# Reshaping a minibinder for Tritrichomonas foetus flavodoxin

The target is flavodoxin from Tritrichomonas foetus.

Target sequence: MSKVLIVYYSRPGENLFGAGTKILKVGNTKIVAETLHNLLNCDIVEIESNKKYPTTFKECRKEALEEKMKQYRPEIQISVDITKYEMIFLGYPIWCETVPMSILTFLEKYDFTGKKIAPFCTHEGSEWGTSLSDIQMSAKGATILQGLSIEGTSRNNCEFDLLNWINTLMI

Starting binder sequence: QELRAALQATVVARLLQRYGFDVEVVEERDPSGRTVYRFELEGAEARVSEEEIEEIFRRNGGAPGAFVLLLEVARRLYEARARR

In silico complex, binder last:
């Protein structure tokens, strides 16, 4: 799998979880991304925001909404040479019915001409929101493949969903 | 097409492992330079070419193709073990 890369953003701490909130030692998206990494044995990188989001869900949501409304692009830390990859699995939690703005910072930093992006998201009921269209708009030149949406409460039981999804990808 | 065959061979190996078979898969080149996937189970070997994988999926589509490939790998491994 030398031509496959997993790129993801994940936030641990207090998150929506089922009908309430839960303090997560490891974010839901990171667990799913690591499961995918173990299945494929491919390269994996985490997007780290320079910004420290608030630790409570309520304050983090307020900040995420402000970023979305202003179309702000938070600075990120990631070091990857995407030119060696043909396919990128892009993982993110749904924030305010779309991607975290850090995902858009990443996408706008690179040229994805000739590359395929397979998005996967974690959510607690919102499904995709507008995240797929936002990814399409920011990922210049990419072919956006069919995605997989996973409820965060199912993060530890997603292996078969990941395998089935990979089987159905139109590469 | 090469990426699809590599992903599908990996998925088949993972499914067999989940069913309790300690299968490994390795990508190889045959003498003609074609890509071949060698599945190993307890000393038995089965090979499926990239071209065979692509043909299976071309004829059957995603999920049916994955099932056909799984059964073919299992059949070849079974036959290889029976000869030992």
């Amino acid at each position: 799998m030398s031509k496959v890369l997993i790129v993801y953003y994940s936030r641990p701490g207090e998150n929506l979880f089922g009908a309430g909130t839960k303090i997560l030692k490891v974010g839901n998206t990171k667990i799913v991304a690591e499961t995918l990494h173990n299945l494929l044995n491919c390269d994996i990188v985490e997007i780290e925001s320079n910004k420290k989001y608030p630790t409570t869900f309520k304050e983090c949501r307020k900040e995420a909404l402000e970023e979305k409304m202003k179309q702000y692009r938070p600075e990120i830390q990631i070091s990857v040479d995407i030119t060696k990859y043909e396919m990128i699995f892009l993982g993110y939690p749904i924030w305010c019915e779309t991607v975290p703005m850090s995902i858009l910072t990443f996408l706008e930093k690179y040229d994805f001409t000739g590359k395929k992006i397979a998005p996967f998201c974690t959510h607690e009921g919102s499904e995709w929101g507008t995240s797929l269209s936002d990814i399409q708009m920011s990922a210049k030149g990419a072919t956006i493949l069919q995605g997989l949406s996973i409820e965060g409460t199912s993060r530890n039981n997603c292996e078969f969903d990941l395998l089935n999804w990979i089987n159905t990808l139109m590469i | 097409q090469e990426l699809r065959a590599a992903l599908q061979a990996t998925v088949v190996a993972r499914l067999l492992q989940r069913y309790g078979f300690d299968v490994e898969v390795v990508e190889e080149r045959d003498p003609s330079g074609r890509t071949v996937y060698r599945f190993e189970l307890e000393g038995a070997e089965a090979r499926v070419s990239e071209e065979e994988i692509e043909e299976i999926f071309r004829r059957n589509g995603g999920a049916p193709g994955a099932f056909v490939l799984l059964l073919e790998v299992a059949r070849r491994l079974y036959e290889a073990r029976a000869r030992r």

Every structure and outcome here is a computer prediction, not a laboratory measurement.

## Variant 1: Leu15Phe

Leu15, on the binder's first helix, rests against the target's Phe160 and Leu163. Changing it to phenylalanine is predicted to impair binding severely, and the variant cannot be placed on the target with confidence. The larger ring may be hard to fit in this sequence, but there are no reliable contacts to confirm that. The start remains the parent sequence.

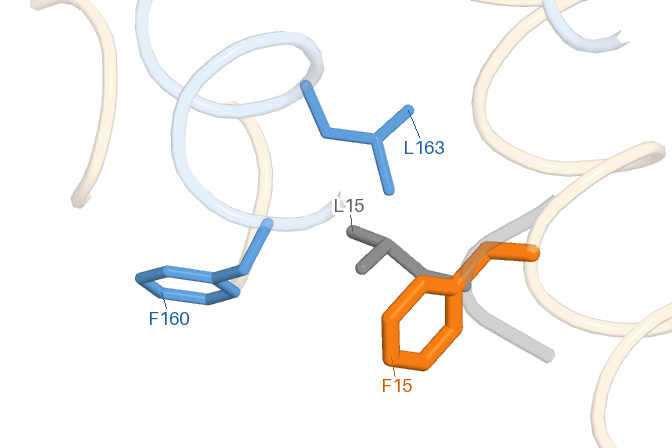
Leu15Phe beside the target's Phe160 and Leu163, with the old side chain in gray, the new one in orange and target residues in blue. In every panel, a dashed line is a polar contact in that particular model; the text goes by what most predictions agree on, which may be fewer bonds.

## Variant 2: Leu3Tyr, Leu15Gln and Arg18Lys

All three changes lie on the first helix. Leu3 touches the target's Met87 and Ile171, Leu15 touches Phe160 and Leu163, and Arg18 leans on Phe160 while forming a salt bridge with Glu159.

This variant is expected to be a far weaker binder, has no dependable placement, and is dropped. Putting more polar side chains against two hydrophobic patches is a plausible cause, though no single change can be blamed.

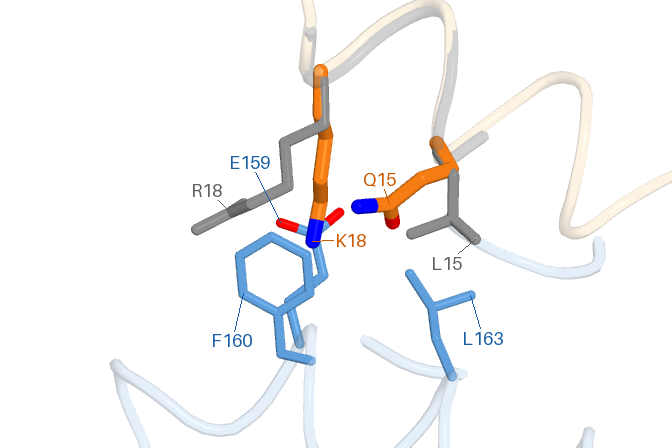
Arg18Lys and Leu15Gln near the target's Glu159, Phe160 and Leu163, with the variant overlaid on the earlier design's pose.

## Variant 3: Glu2Asp

Glu2, at the beginning of the first helix, has no lasting contact with the target. Shortening it to aspartate leaves predicted binding essentially unchanged. Asp2 keeps the negative charge and likewise stays out of the interface, which probably explains the indifference. The parent sequence keeps Glu2.

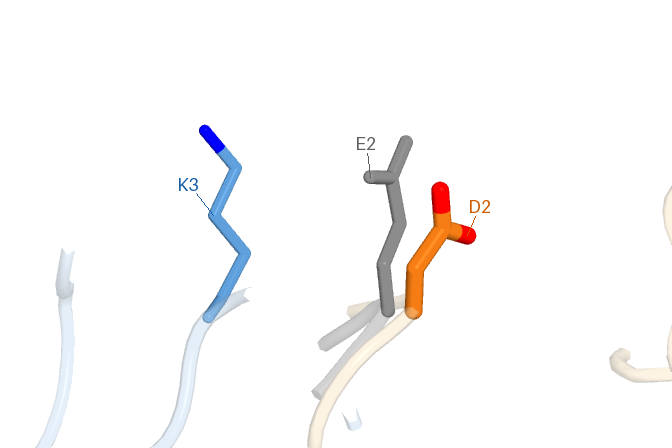
Glu2Asp, shown with the target's Lys3.

## Variant 4: Thr10Ile

Thr10, midway along the first helix, sits against the target's Met1 and Leu40. Isoleucine here is predicted to improve binding, and the change enters the parent sequence.

Ile10 touches Leu40, so the gain does not come from reaching new partners. Isoleucine keeps threonine's branched shape but has no hydroxyl group, which likely suits these oily neighbors better.

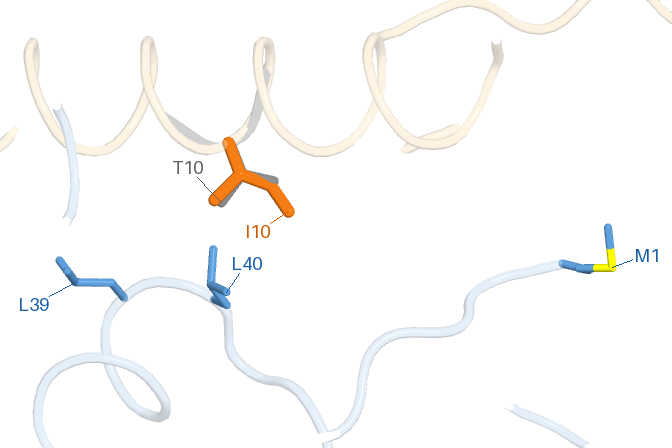
Thr10Ile next to the target's Met1, Leu39 and Leu40.

## Variant 5: Leu3Lys

The binder's Leu3 nestles against the target's Met87 and Ile171. With lysine in its place, predicted binding is sharply reduced and no credible complex emerges. A charged amine is costly to bury, so this patch probably needs a nonpolar partner, a reading that also fits the variant containing Leu3Tyr. Leu3 stays.

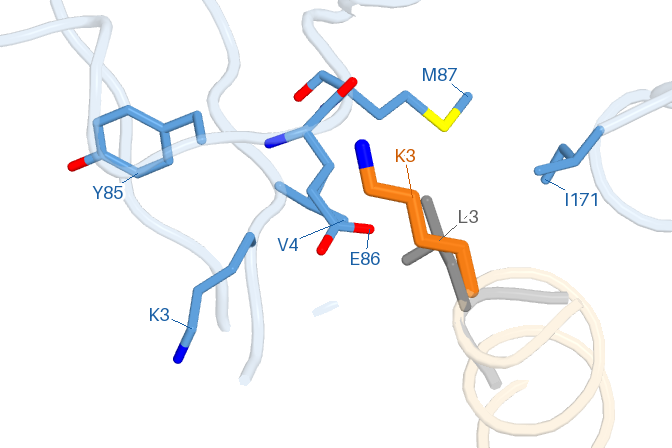
Leu3Lys near the target's Met87 and Ile171, with the variant overlaid on the earlier design's pose.

## Variant 6: Arg18Leu

In the parent sequence, Arg18 forms a salt bridge with the target's Glu159. Replacing it with leucine is predicted to be helpful, and the change is carried forward.

Leu18 lies against Glu159, Phe160 and Leu163. An exposed salt bridge often contributes little because water competes for both charges, and covering the neighboring hydrophobic surface appears to be worth more.

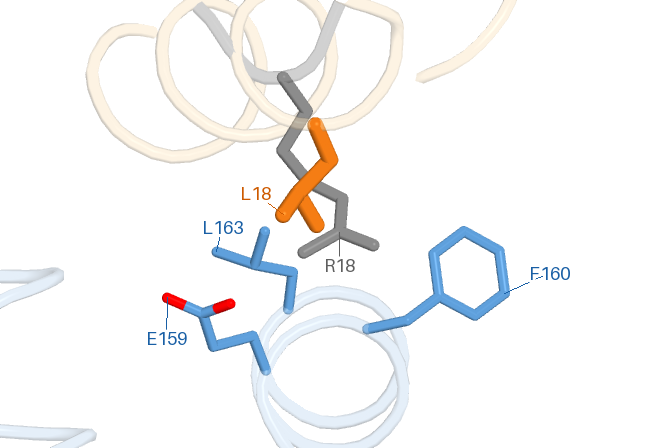
Arg18Leu among the target's Glu159, Phe160 and Leu163.

## Variant 7: Ala6Thr, Gln8Met and Ile10Leu

On the first helix, Ala6 touches the target's Met1, Gln8 only grazes Ile166 and Asn167, and Ile10 meets Met1 and Leu40. The combination is far inferior by the score and is discarded.

The model cannot settle on how this variant sits on the target. Threonine may crowd Met1, or leucine may fit less well than isoleucine, but the three effects cannot be separated.

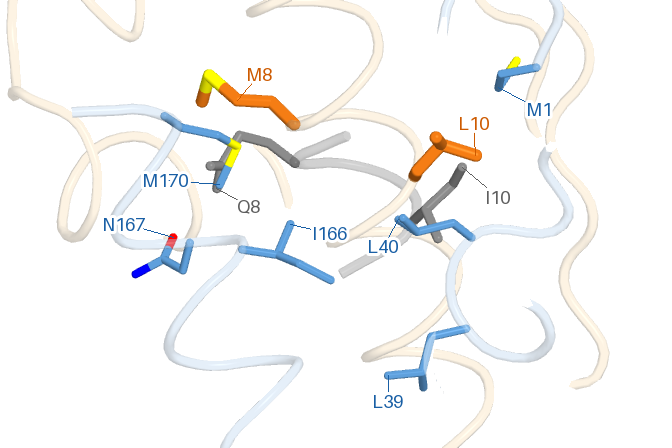
Ile10Leu and Gln8Met, with the target's Met1, Leu40, Ile166 and Asn167.

## Variant 8: Val11Ile

Val11, on the first helix, contacts the target's Leu163 and Ile166. Lengthening it to isoleucine is predicted to be harmful, so the parent sequence keeps valine.

Ile11 retains Ile166 and reaches Asn167, but leaves Leu163. Nearby, the binder's Leu3 loses the target's Ile171, while its Arg4 gains a hydrogen bond to that residue's backbone. In this setting, the extra carbon seems to shift the helix rather than simply fill space.

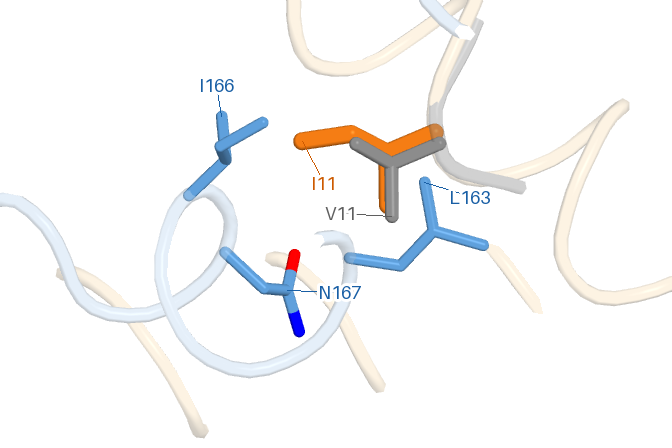
Val11Ile beside the target's Leu163, Ile166 and Asn167.

## Variant 9: Leu15Phe

Leu15 still touches the target's Phe160 and Leu163, but the parent sequence now carries Ile10 and Leu18. Here phenylalanine is predicted to be harmless, with no clear gain, and it is not adopted.

Phe15 keeps the same partners as leucine. The contrast with variant 1 suggests that the improved packing around it now holds the helix well enough to accommodate the ring.

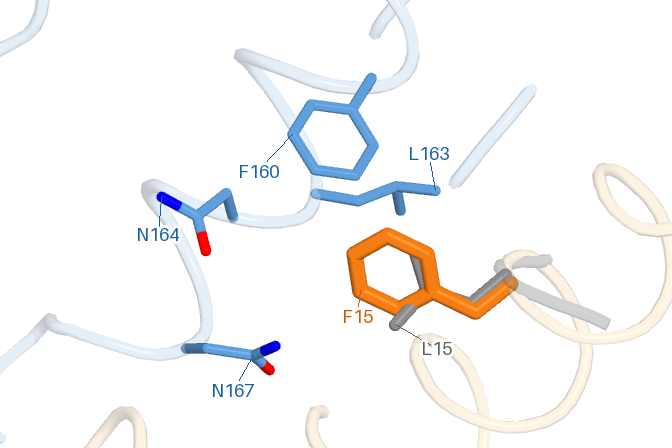
Leu15Phe with the target's Phe160, Leu163, Asn164 and Asn167.

## Variant 10: Gln1Met, Arg4Ile and Leu15Met

Gln1, at the binder's tip, and Arg4, on the first helix, both brush the target's Ile171. Leu15 rests on Phe160 and Leu163. Together the changes are predicted to impair binding, and none is kept.

The binder's new Met1 finds no stable partner, Ile4 merely skims the target's Met170, and Met15 holds Leu163 but loses Phe160. Leu3 also slips off Ile171. Thinner packing at both ends of the helix may explain the decline, although the individual roles are unresolved.

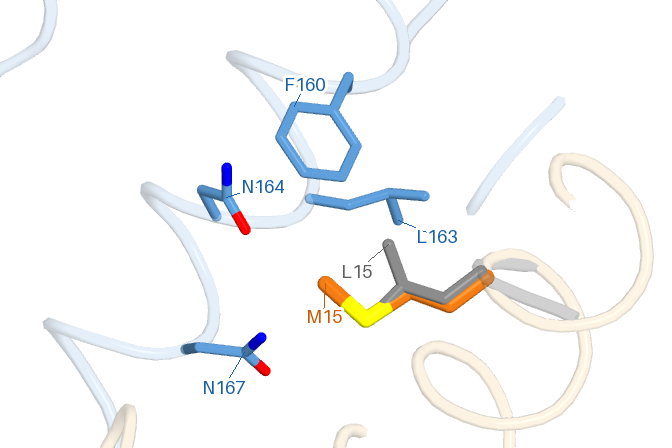
Leu15Met near the target's Phe160 and Leu163.

## Variant 11: Val11Ile, Leu15Phe and Val68Pro

Val11 touches the target's Leu163 and Ile166, and Leu15 touches Phe160 and Leu163. Val68, on the binder's third helix, has no persistent target contact. The variant is expected to be a stronger binder and becomes the parent sequence.

Ile11 and Phe15 keep their predecessors' partners, and both add Asn167. The binder's Arg4 hydrogen-bonds to the backbone of Ile171, and its loop residue Pro64 settles on Thr168 and Met170. In exchange, Leu7 loses Leu40 and Ala66 no longer packs against Asn167.

Neither Val11Ile nor Leu15Phe helped alone. They may fit better as a pair, or Pro68, which stays off the target, may reshape the nearby loop. This variant cannot distinguish those explanations.

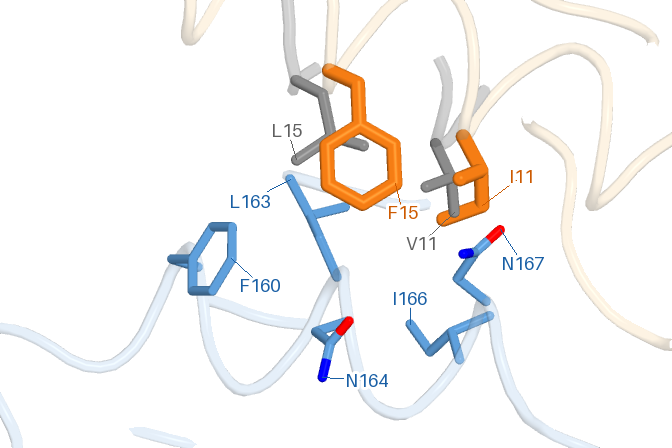
Leu15Phe and Val11Ile against the target's Phe160, Leu163, Ile166 and Asn167.

## Variant 12: Arg14Asn

Arg14, on the first helix, hydrogen-bonds to the backbone of the target's Leu39 and lies against Leu39 and Leu163. With asparagine, predicted binding is reduced, so arginine stays.

Asn14 preserves the hydrogen bond and both partners, so the contacts do not explain the loss. Arginine's length, charge or greater tendency to form helix could matter.

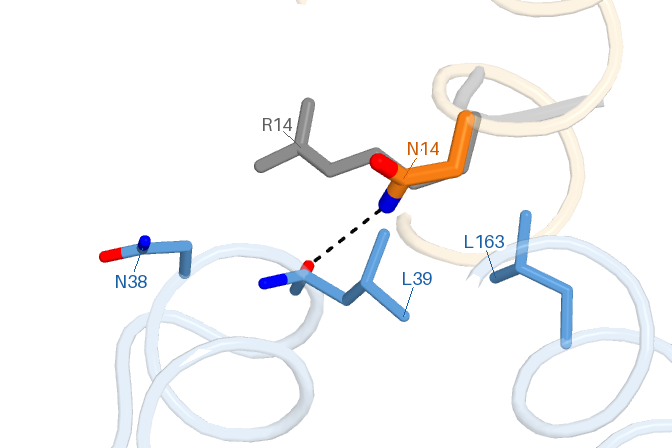
Arg14Asn near the target's Asn38, Leu39 and Leu163.

## Variant 13: Phe15Leu

Phe15 spans the target's Phe160, Leu163 and Asn167. Returning it to leucine is inferior by the score, and the parent sequence keeps the ring.

Leu15 reaches only Leu163. Because this is a single change, it shows that phenylalanine contributes to predicted binding once Ile11 and Pro68 are present, probably by covering surface that leucine now misses. The same ring was harmful in the start and neutral in variant 9, so its value depends on its surroundings.

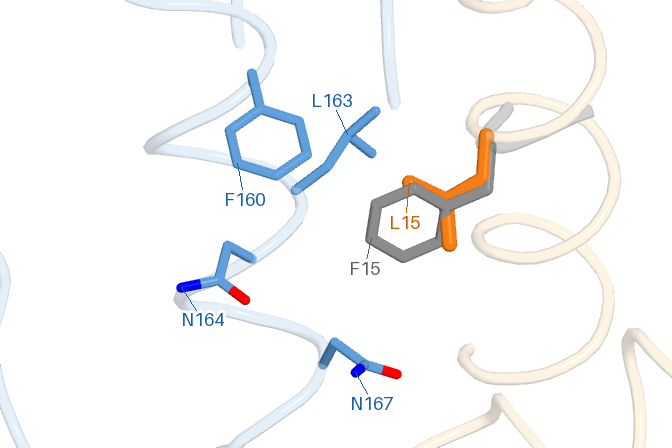
Phe15Leu beside the target's Phe160, Leu163 and Asn167.

## Variant 14: Ala6Gly, Leu7Ile and Phe15Leu

The binder's Ala6 and Leu7 both touch the target's Met1, while Phe15 covers Phe160, Leu163 and Asn167. These changes are predicted to be very harmful and are set aside.

Gly6 hardly reaches Met1, Ile7 contacts Ile171 instead, and Leu15 has no consistent partner. The drop is larger than for Phe15Leu alone, implicating position 6, position 7 or both. Lost cover over Met1 and glycine's tendency to loosen helices are plausible causes.

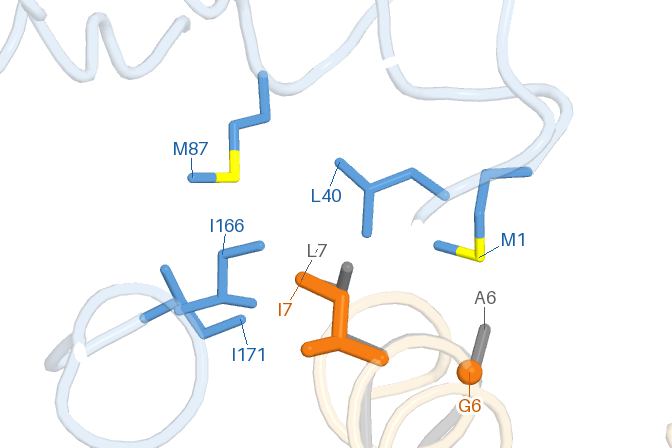
Leu7Ile and Ala6Gly, with the target's Met1, Leu40 and Ile171.

## Variant 15: Pro64Asp

Pro64, in the loop before the binder's third helix, rests on the target's Thr168 and Met170. The aspartate variant is expected to be a weaker binder and is not kept.

Asp64 makes only glancing contact with Asn167. The binder's Arg4 also loses its hydrogen bond to Ile171, and Ile11 and Phe15 come away from Asn167. Proline's rigid, nonpolar ring probably both covers the target and steadies the wider interface.

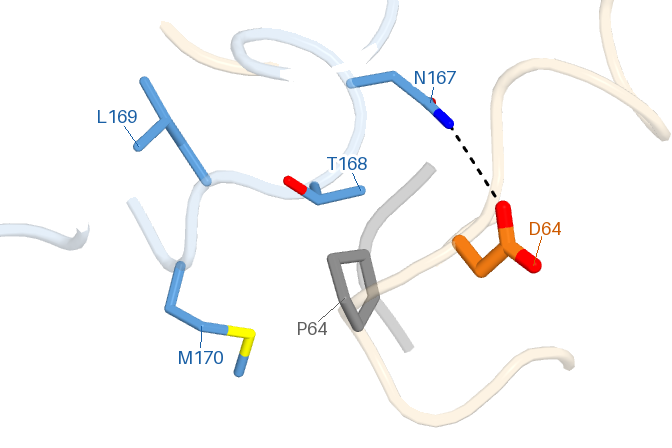
Pro64Asp near the target's Asn167, Thr168 and Met170.

## The resulting design

The best design is variant 11, which carries Thr10Ile, Val11Ile, Leu15Phe, Arg18Leu and Val68Pro. It is far superior to the start by the score, and its interface is predicted with confidence.

Final binder sequence: QELRAALQAIIVARFLQLYGFDVEVVEERDPSGRTVYRFELEGAEARVSEEEIEEIFRRNGGAPGAFPLLLEVARRLYEARARR

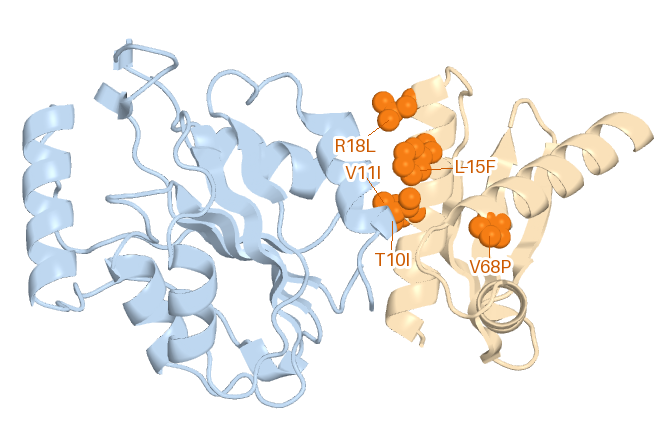
The whole final complex, with the target in pale blue, the binder in pale orange and side chains that differ from the start as orange spheres.

## What this target wants from a binder

The predictions favor a largely hydrophobic face on the binder's first helix. At one end, Leu3 covers the target's Met87 and Ile171, Ala6 and Leu7 meet Met1, and the branched Ile10 covers Met1 and Leu40. Farther along, Ile11, Phe15 and Leu18 cover the target helix bearing Phe160, Leu163, Ile166 and Asn167. Leucine is preferred to a salt-bridging arginine at position 18. Ile11 and Phe15 are favored in combination with Pro68, and neither helps when introduced alone.

The favored polar contacts largely involve backbone atoms. The binder's Arg14 and Arg4 hydrogen-bond to the backbones of the target's Leu39 and Ile171, while its Gly65 and Ala66 use their own backbones to hold Asn167. Beside them, the nonpolar Pro64 covers Thr168 and Met170.

The predictions argue against lysine at binder position 3, aspartate at 64, asparagine at 14, and shrinking Phe15 in the final arrangement. Altering the residues around the target's Met1 also calls for caution, though that evidence comes from combined changes.